A minibinder for a Bacteroides copper homeostasis lipoprotein

The starting design is a 72-residue minibinder that lays its strands against the target, a copper homeostasis protein (lipoprotein) from Bacteroides.

Starting design: LEVRQEKGNIGYIIFAEEKDEDDYIVIIVNLKENVLETYYASSIDDIADIIREKADGVEVRVEGDVVIVSAQ

Target: MKKLLFLLALAAMVSCQQKTKDATAEGAAKDSTEAKLDPALGALQTKTFEGVLPAQGKGLRYTLTVKIQEKSDNGTYELLKTYIEGYEGKDLTYAQNGTVKTIHGTKADKNAIVWELTPEKNSEISYYQVENDKVIMLSQKMNKTPDWKKYVLSLKK

Predicted structure:
Amino acid sequence: MKKLLFLLALAAMVSCQQKTKDATAEGAAKDSTEAKLDPALGALQTKTFEGVLPAQGKGLRYTLTVKIQEKSDNGTYELLKTYIEGYEGKDLTYAQNGTVKTIHGTKADKNAIVWELTPEKNSEISYYQVENDKVIMLSQKMNKTPDWKKYVLSLKK
Amino acid sequence: LEVRQEKGNIGYIIFAEEKDEDDYIVIIVNLKENVLETYYASSIDDIADIIREKADGVEVRVEGDVVIVSAQ
């Protein structure tokens, strides 16, 4: 019988991290993706967005944390994906880490801000349009899909 | 669209979602390695090809809008 691992814990378990003072990372070590801070680029902003996106069954909860300096177009992210009750009635949670690049303008909207997420390992680049207290997962062509309201991650406080 | 496991425990959880015409998200969870990977596909046949490439020890066939995955 195959054993299955259920990781409800922080998939953000990290890979080993170093604290940064600007992030006030209380004992959280960081990570293969942590960017070096540049004092000229302002304070490090940390924002977390969450939403349940369509997937077979009860859906896949995305929890996206982006760390980016105020004046920077570049940052890092951690994306937790939780397959809700996805195996034997239990949640499965997995972490993806990588870099964020800010794209200014799309074909559809010259004023749009888009985060391009490049994972460190084994997954493909993804795009999120940044709006007031939310991000919207875009198609691979950086377009909103017809059902875009199902692909929203809302800012957590 | 459905990804269906036809027999046995294959060591993966695999599903796909159609976001739009020709725009699919494919999720492959490797239970042994404890990894979730996301891929993007442009057709149902492309979904099947991704699964064949990324999941070891499976056979994949397509019947209409159903992608059927089984142990080899």

The binder's fourth strand pairs backbone to backbone with target Glu124 through Thr38. Its second and third strands cover target Leu60, Tyr83, Tyr87 and Tyr94, while binder Lys19, Asp20 and Asp23 meet the target between Leu138 and Tyr151. All structures and binding changes here are computed, not measured. Each step is compared with the reference, the best design so far.

1. Do asparagine in place of Asp20 and isoleucine in place of Tyr39 damage binding? They do; predicted binding suffers badly. In the reference, Asp20 rests on target Thr145 and Pro146, and Tyr39 on target Glu124. The variant cannot be placed reliably, so neither substitution can be singled out. Both are dropped.

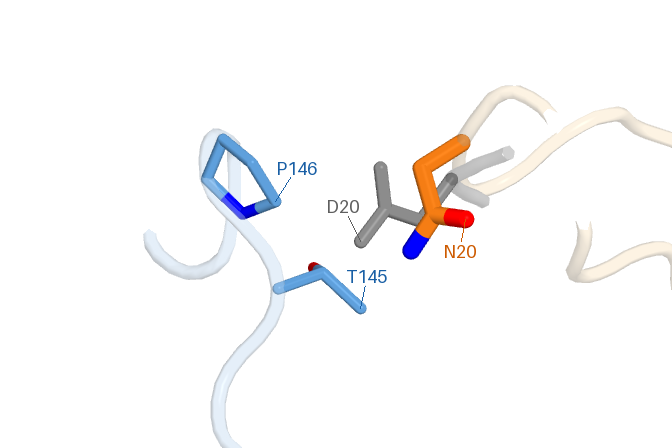
Asparagine in place of Asp20 near target Thr145 and Pro146, with the old side chain gray, the new one orange and target residues blue. These views use one predicted model apiece and draw its polar contacts as dashes; only those that persist from model to model count as bonds in the text.

2. Is binding up, down or flat with alanine in place of Val3 and isoleucine in place of Glu18? Far down, by prediction. Val3's backbone hydrogen-bonds to target Gln56, and Glu18 only grazes target Tyr151. Alanine may support the first strand less well, but there is no dependable pose to check this against. The reference stays.

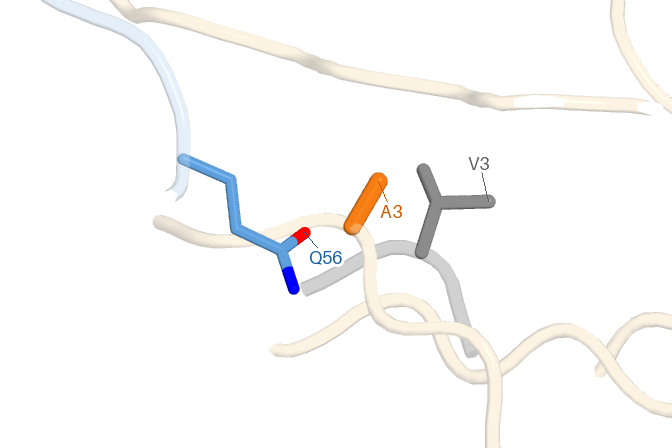
Alanine in place of Val3, beside target Gln56.

3. Is binding impaired by glutamate in place of Lys19 and lysine in place of Tyr40? Yes, severely in the model. Lys19 hydrogen-bonds to the backbone of target Leu138, while Tyr40 lies against target Glu124, Met137 and Gln140. Either new charge might be unwelcome, but the variant's placement is too uncertain to tell. Neither is kept.

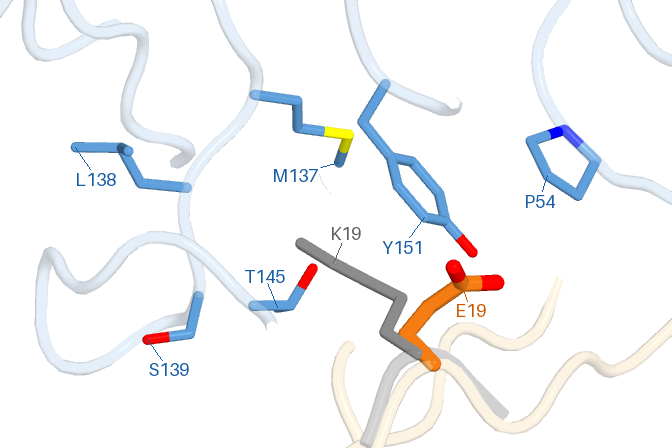
Glutamate in place of Lys19, laid onto the earlier pose near target Leu138, Thr145 and Tyr151.

4. Which way does affinity shift with phenylalanine in place of Glu17 and asparagine in place of Thr38? Downward; predicted affinity drops steeply. Glu17 sits on target Pro54 and Ala55, and Thr38 hydrogen-bonds to target Lys81, Ser123 and Glu124. Losing a strand-favoring threonine could unsettle that pairing, though no trustworthy pose emerges. Both are discarded.

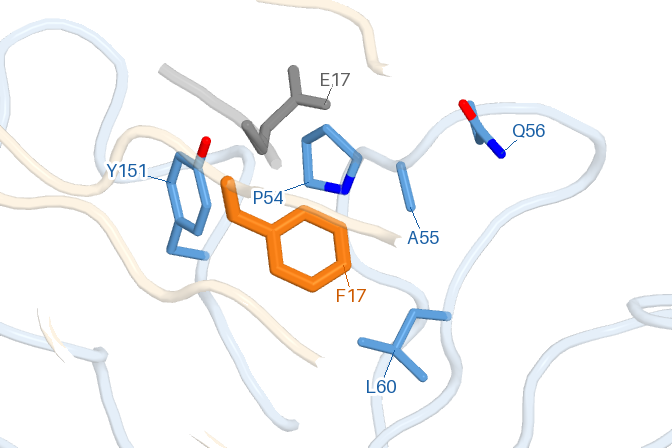
Phenylalanine in place of Glu17, near target Pro54, Ala55 and Gln56.

5. Should leucine in place of Lys19 go forward? Yes; it greatly boosts predicted binding and sets a new reference. Leucine keeps the contact with target Tyr151 but gives up target Thr145 and the hydrogen bond to Leu138. Binder Asp20 also leaves Thr145, while binder Asp23 gains a hydrogen bond to the backbone of target Gln140. Plausibly, an uncharged side chain is easier to bury here than lysine.

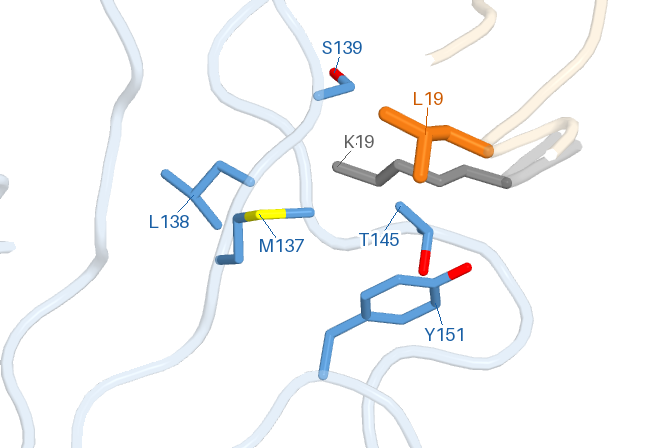
Leucine in place of Lys19, near target Leu138, Thr145 and Tyr151.

6. With histidine in place of Ile13 and phenylalanine in place of Asn34, is the binder a weaker or stronger partner? Much weaker, the model suggests. Ile13 touches target Tyr83 and Tyr87; histidine hydrogen-bonds to the former and loses the latter. Phe34 reaches target Tyr87 and Leu92, where asparagine only brushed Tyr94, and binder Ile25 leaves target Met137. The aromatic patch may prefer a nonpolar residue at position 13. The reference holds.

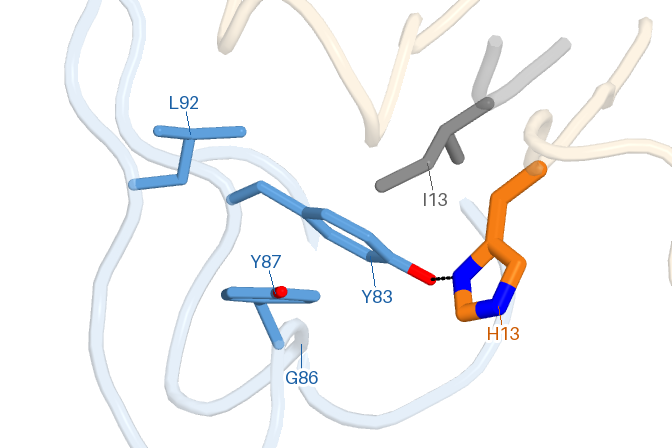
Histidine in place of Ile13, near target Tyr83, Tyr87 and Leu92.

7. Do isoleucine in place of Val29 and arginine in place of Tyr39 damage binding? They don't; predicted binding improves, and both join the reference. With its extra carbon, Ile29 reaches target Tyr83 as well as Tyr94. Arg39 stays against target Glu124, whose charge it complements, and adds a hydrogen bond to the backbone of target Asn122. Either substitution could account for the gain.

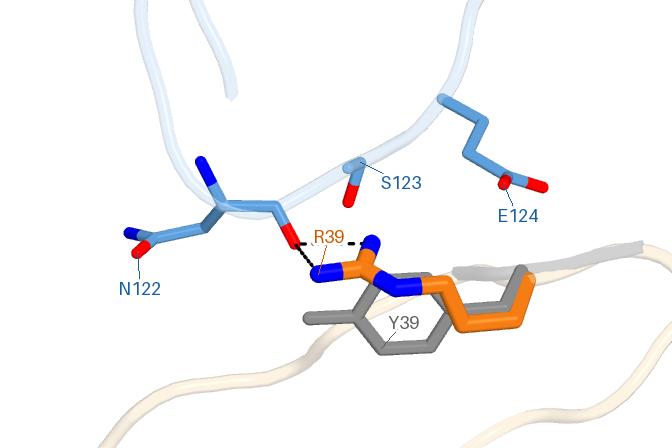
Arginine in place of Tyr39, beside target Asn122, Ser123 and Glu124.

8. Up, down or flat: where does binding go with glutamate in place of Asp23 and asparagine in place of Ile27? Up, as computed, making this the reference. The longer Glu23 retains aspartate's contacts and adds packing against target Gln140, while Asn27 largely surrenders isoleucine's contact with target Leu60. Binder Glu17 gains a hydrogen bond to the backbone of target Gln56, which binder Phe15 stops touching. Glutamate's reach may help, but its effect is not isolated.

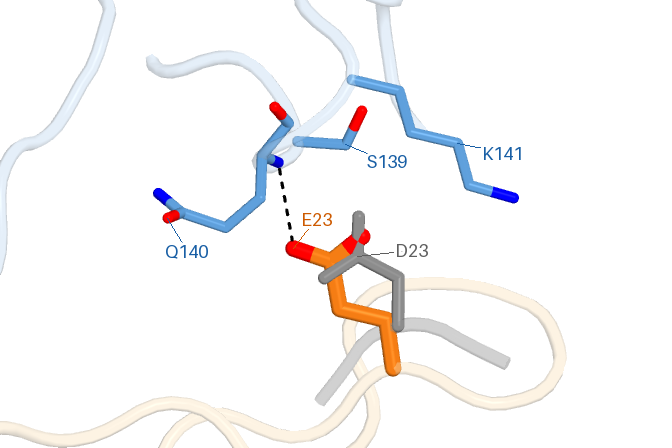
Glutamate in place of Asp23, beside target Ser139, Gln140 and Lys141.

9. Is binding impaired by tryptophan in place of Val35? No, it is predicted to be preserved. Valine skims target Tyr94 and Asn122, and even the large new ring only skims Tyr94, suggesting a peripheral position. A new salt bridge from binder Arg39 to target Glu124 brings no evident benefit. Valine stays.

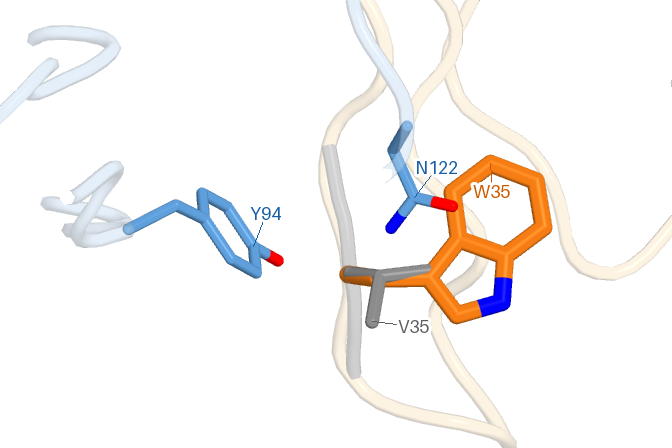
Tryptophan in place of Val35, near target Tyr94 and Asn122.

10. In which direction do lysine in place of Glu23 and valine in place of Ile29 shift affinity? Downward; it is expected to drop. Lys23 loses the packing on target Ser139 and Gln140 and the hydrogen bond to the latter, while Val29 falls short of target Tyr83. Both losses could matter, and neither substitution is kept.

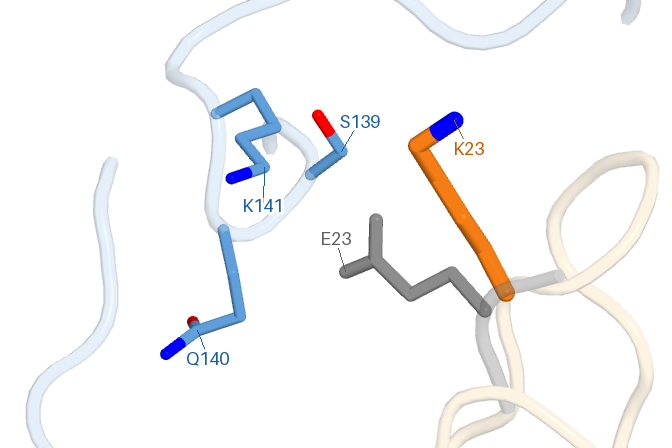
Lysine in place of Glu23, near target Ser139, Gln140 and Lys141.

11. Should asparagine in place of Leu19 go forward? It is optional; modelled binding seems unaffected, and leucine stays. Asparagine also rests on target Tyr151, while binder Asp20 trades target Pro146 for Ser139. Since a polar residue serves about as well, the gain in step 5 probably owes more to removing lysine than to adding hydrophobic surface.

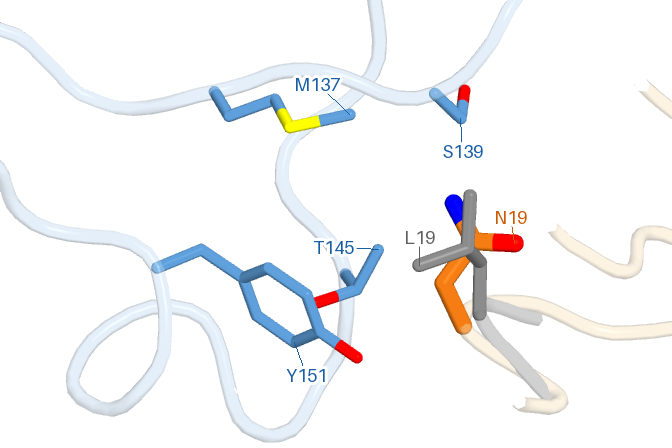
Asparagine in place of Leu19, near target Met137, Thr145 and Tyr151.

12. Do threonine in place of Val3 and valine in place of Leu19 make a weaker or stronger partner? A far weaker one, by prediction. Position 3 loses its backbone hydrogen bond to target Gln56, although Val19 still meets target Tyr151. The whole binder shifts, and its Ile13, Asp20 and Arg39 come off target Tyr83, Pro146 and Glu124 respectively. Together with step 2, this hints that Val3 helps seat the binder. The reference stands.

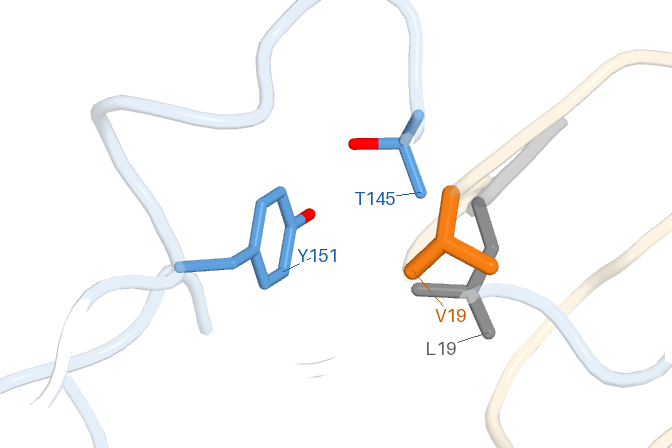
Valine in place of Leu19 near target Thr145 and Tyr151, with the old binder laid onto the new pose.

13. Does glutamine in place of Glu18 damage binding? It doesn't; computed binding is stable. Either side chain makes only glancing contact with target Tyr151, so the charge here appears to matter little. Glutamate is retained.

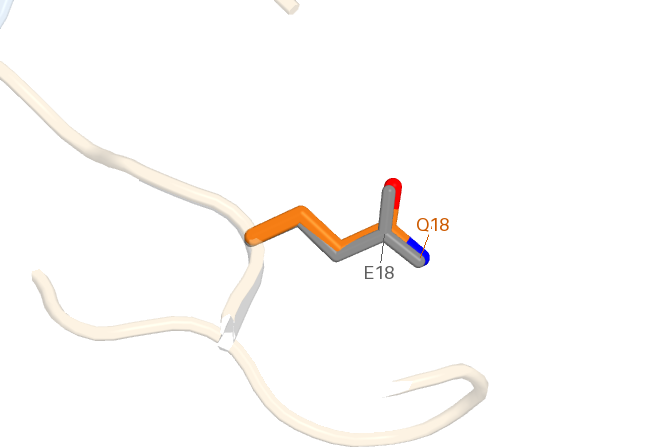
Glutamine in place of Glu18, with no target residue near enough to draw.

14. Is binding up, down or flat with tryptophan in place of Leu36 and leucine in place of Glu37? Flat, in the model. Trp36 adds target Leu60 and Tyr83 to leucine's contacts with Lys81 and Tyr94, and position 37 stays on target Asn122. However, binder Phe15 loses Leu60 and binder Ile29 loses Tyr83, so the ring may merely take over its neighbors' work. The reference is unchanged.

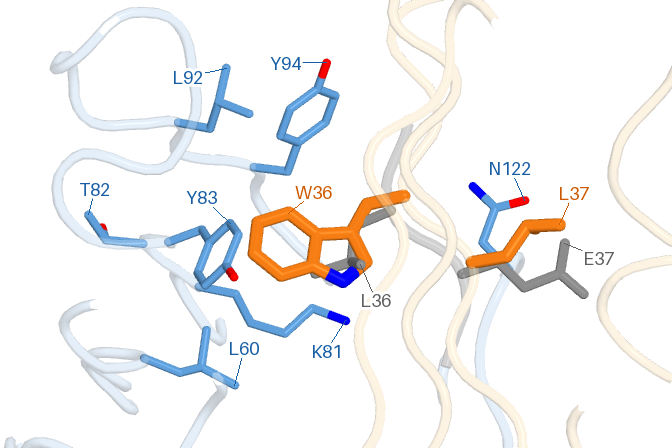
Tryptophan in place of Leu36 and leucine in place of Glu37, near target Leu60, Lys81, Tyr83, Tyr94 and Asn122.

15. Is binding impaired by isoleucine in place of Val35 and phenylalanine in place of Arg39? No, predicted binding is preserved. Position 35 remains at the fringe of target Tyr94. Phe39 loses the hydrogen bond to target Asn122 and most contact with Glu124, suggesting that arginine's interactions are dispensable. Neither substitution is adopted.

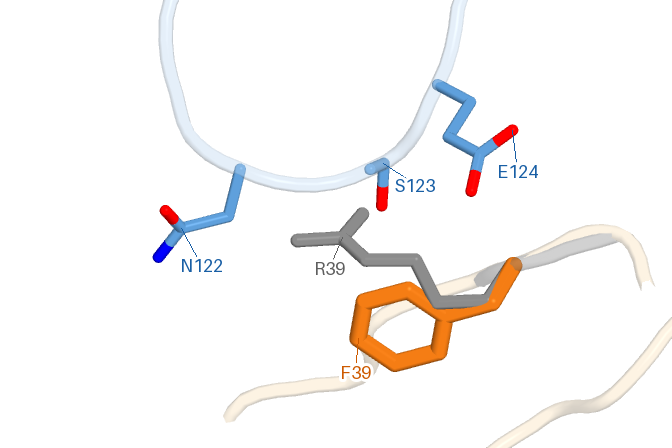
Phenylalanine in place of Arg39, near target Asn122, Ser123 and Glu124.

16. Which way does aspartate in place of Glu17 shift affinity? Neither way; expected affinity is about the same. The shorter acid lets go of target Pro54 but keeps Ala55 and the hydrogen bond to the backbone of target Gln56, which may suffice. Glutamate remains.

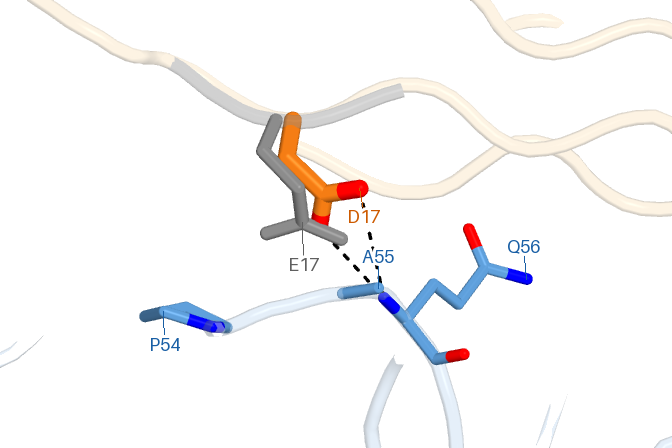
Aspartate in place of Glu17, beside target Pro54, Ala55 and Gln56.

17. Should leucine in place of Glu17 and tryptophan in place of Asp20 go forward? No; they undermine predicted binding. Leu17 still covers target Pro54 and Ala55 but lacks the hydrogen bond to Gln56. Trp20 spreads beyond target Pro146 onto Lys144 and Thr145. The added packing may not repay the lost bond, or tryptophan itself may fit poorly.

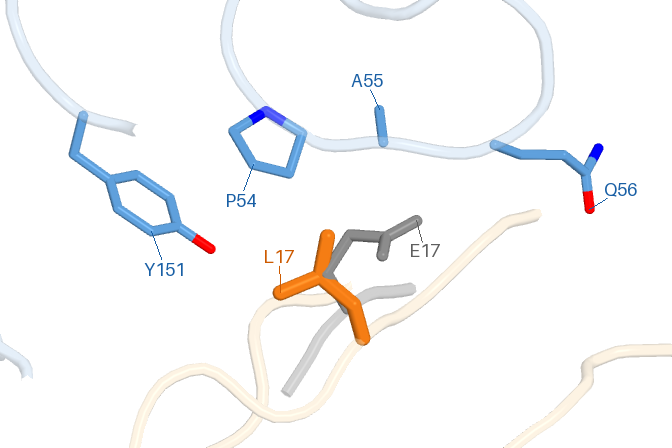
Leucine in place of Glu17, near target Pro54, Ala55 and Gln56.

18. With phenylalanine in place of both Leu19 and Leu36, is the binder a weaker or stronger partner? Apparently neither, as modelled. Phe19 extends beyond target Tyr151 to Met137, Leu138, Ser139 and Thr145, Phe36 adds target Leu60, and binder Asp20 gains a hydrogen bond to Ser139 while leaving target Pro146. The contacts do not explain the lack of gain. Both leucines stay.

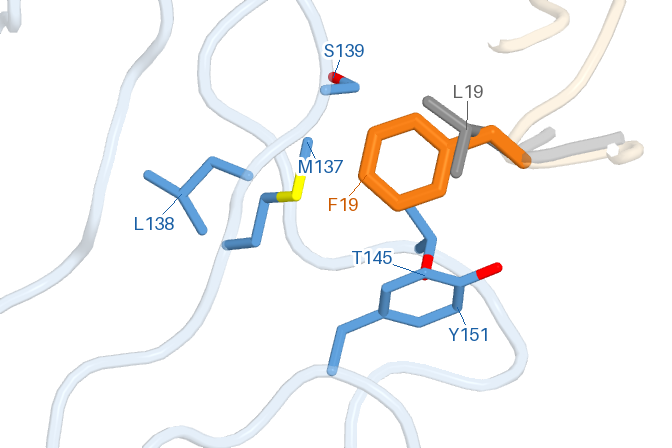
Phenylalanine in place of Leu19, among target Met137, Leu138, Ser139, Thr145 and Tyr151.

The best design is the reference from step 8, which carries Leu19, Glu23, Asn27, Ile29 and Arg39 and is predicted to bind far better than the start, with a confidently modelled interface.

Final design: LEVRQEKGNIGYIIFAEELDEDEYIVNIINLKENVLETRYASSIDDIADIIREKADGVEVRVEGDVVIVSAQ

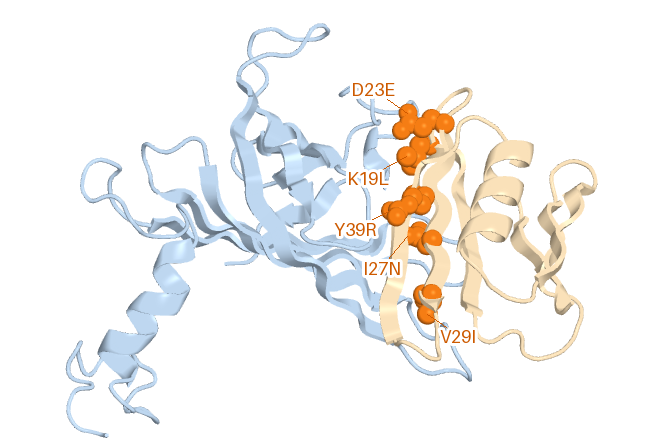
The final complex, with the target pale blue, the binder pale orange and side chains that differ from the start as orange spheres.

For this target, the predictions favor nonpolar side chains at binder positions 13, 15, 29, 31 and 36, covering target Leu60, Tyr83, Tyr87 and Tyr94. Around that patch they favor hydrogen bonds: binder Val3 and an acid at position 17 to target Gln56, binder Thr38 and Tyr40 to target Glu124, and binder Glu23 to target Gln140. The clearest preference is for an uncharged residue, such as leucine or asparagine, at position 19 against target Tyr151. Positions 18 and 35 appear tolerant, and extra aromatic bulk at 19, 35 or 36 brings no predicted gain.

The predictions argue against lysine at 19. More tentatively, since these substitutions come in pairs, they disfavor histidine at 13, hydrophobic residues at 17, glutamate at 19, lysine at 23, and replacing binder Val3, Asp20, Thr38 or Tyr40.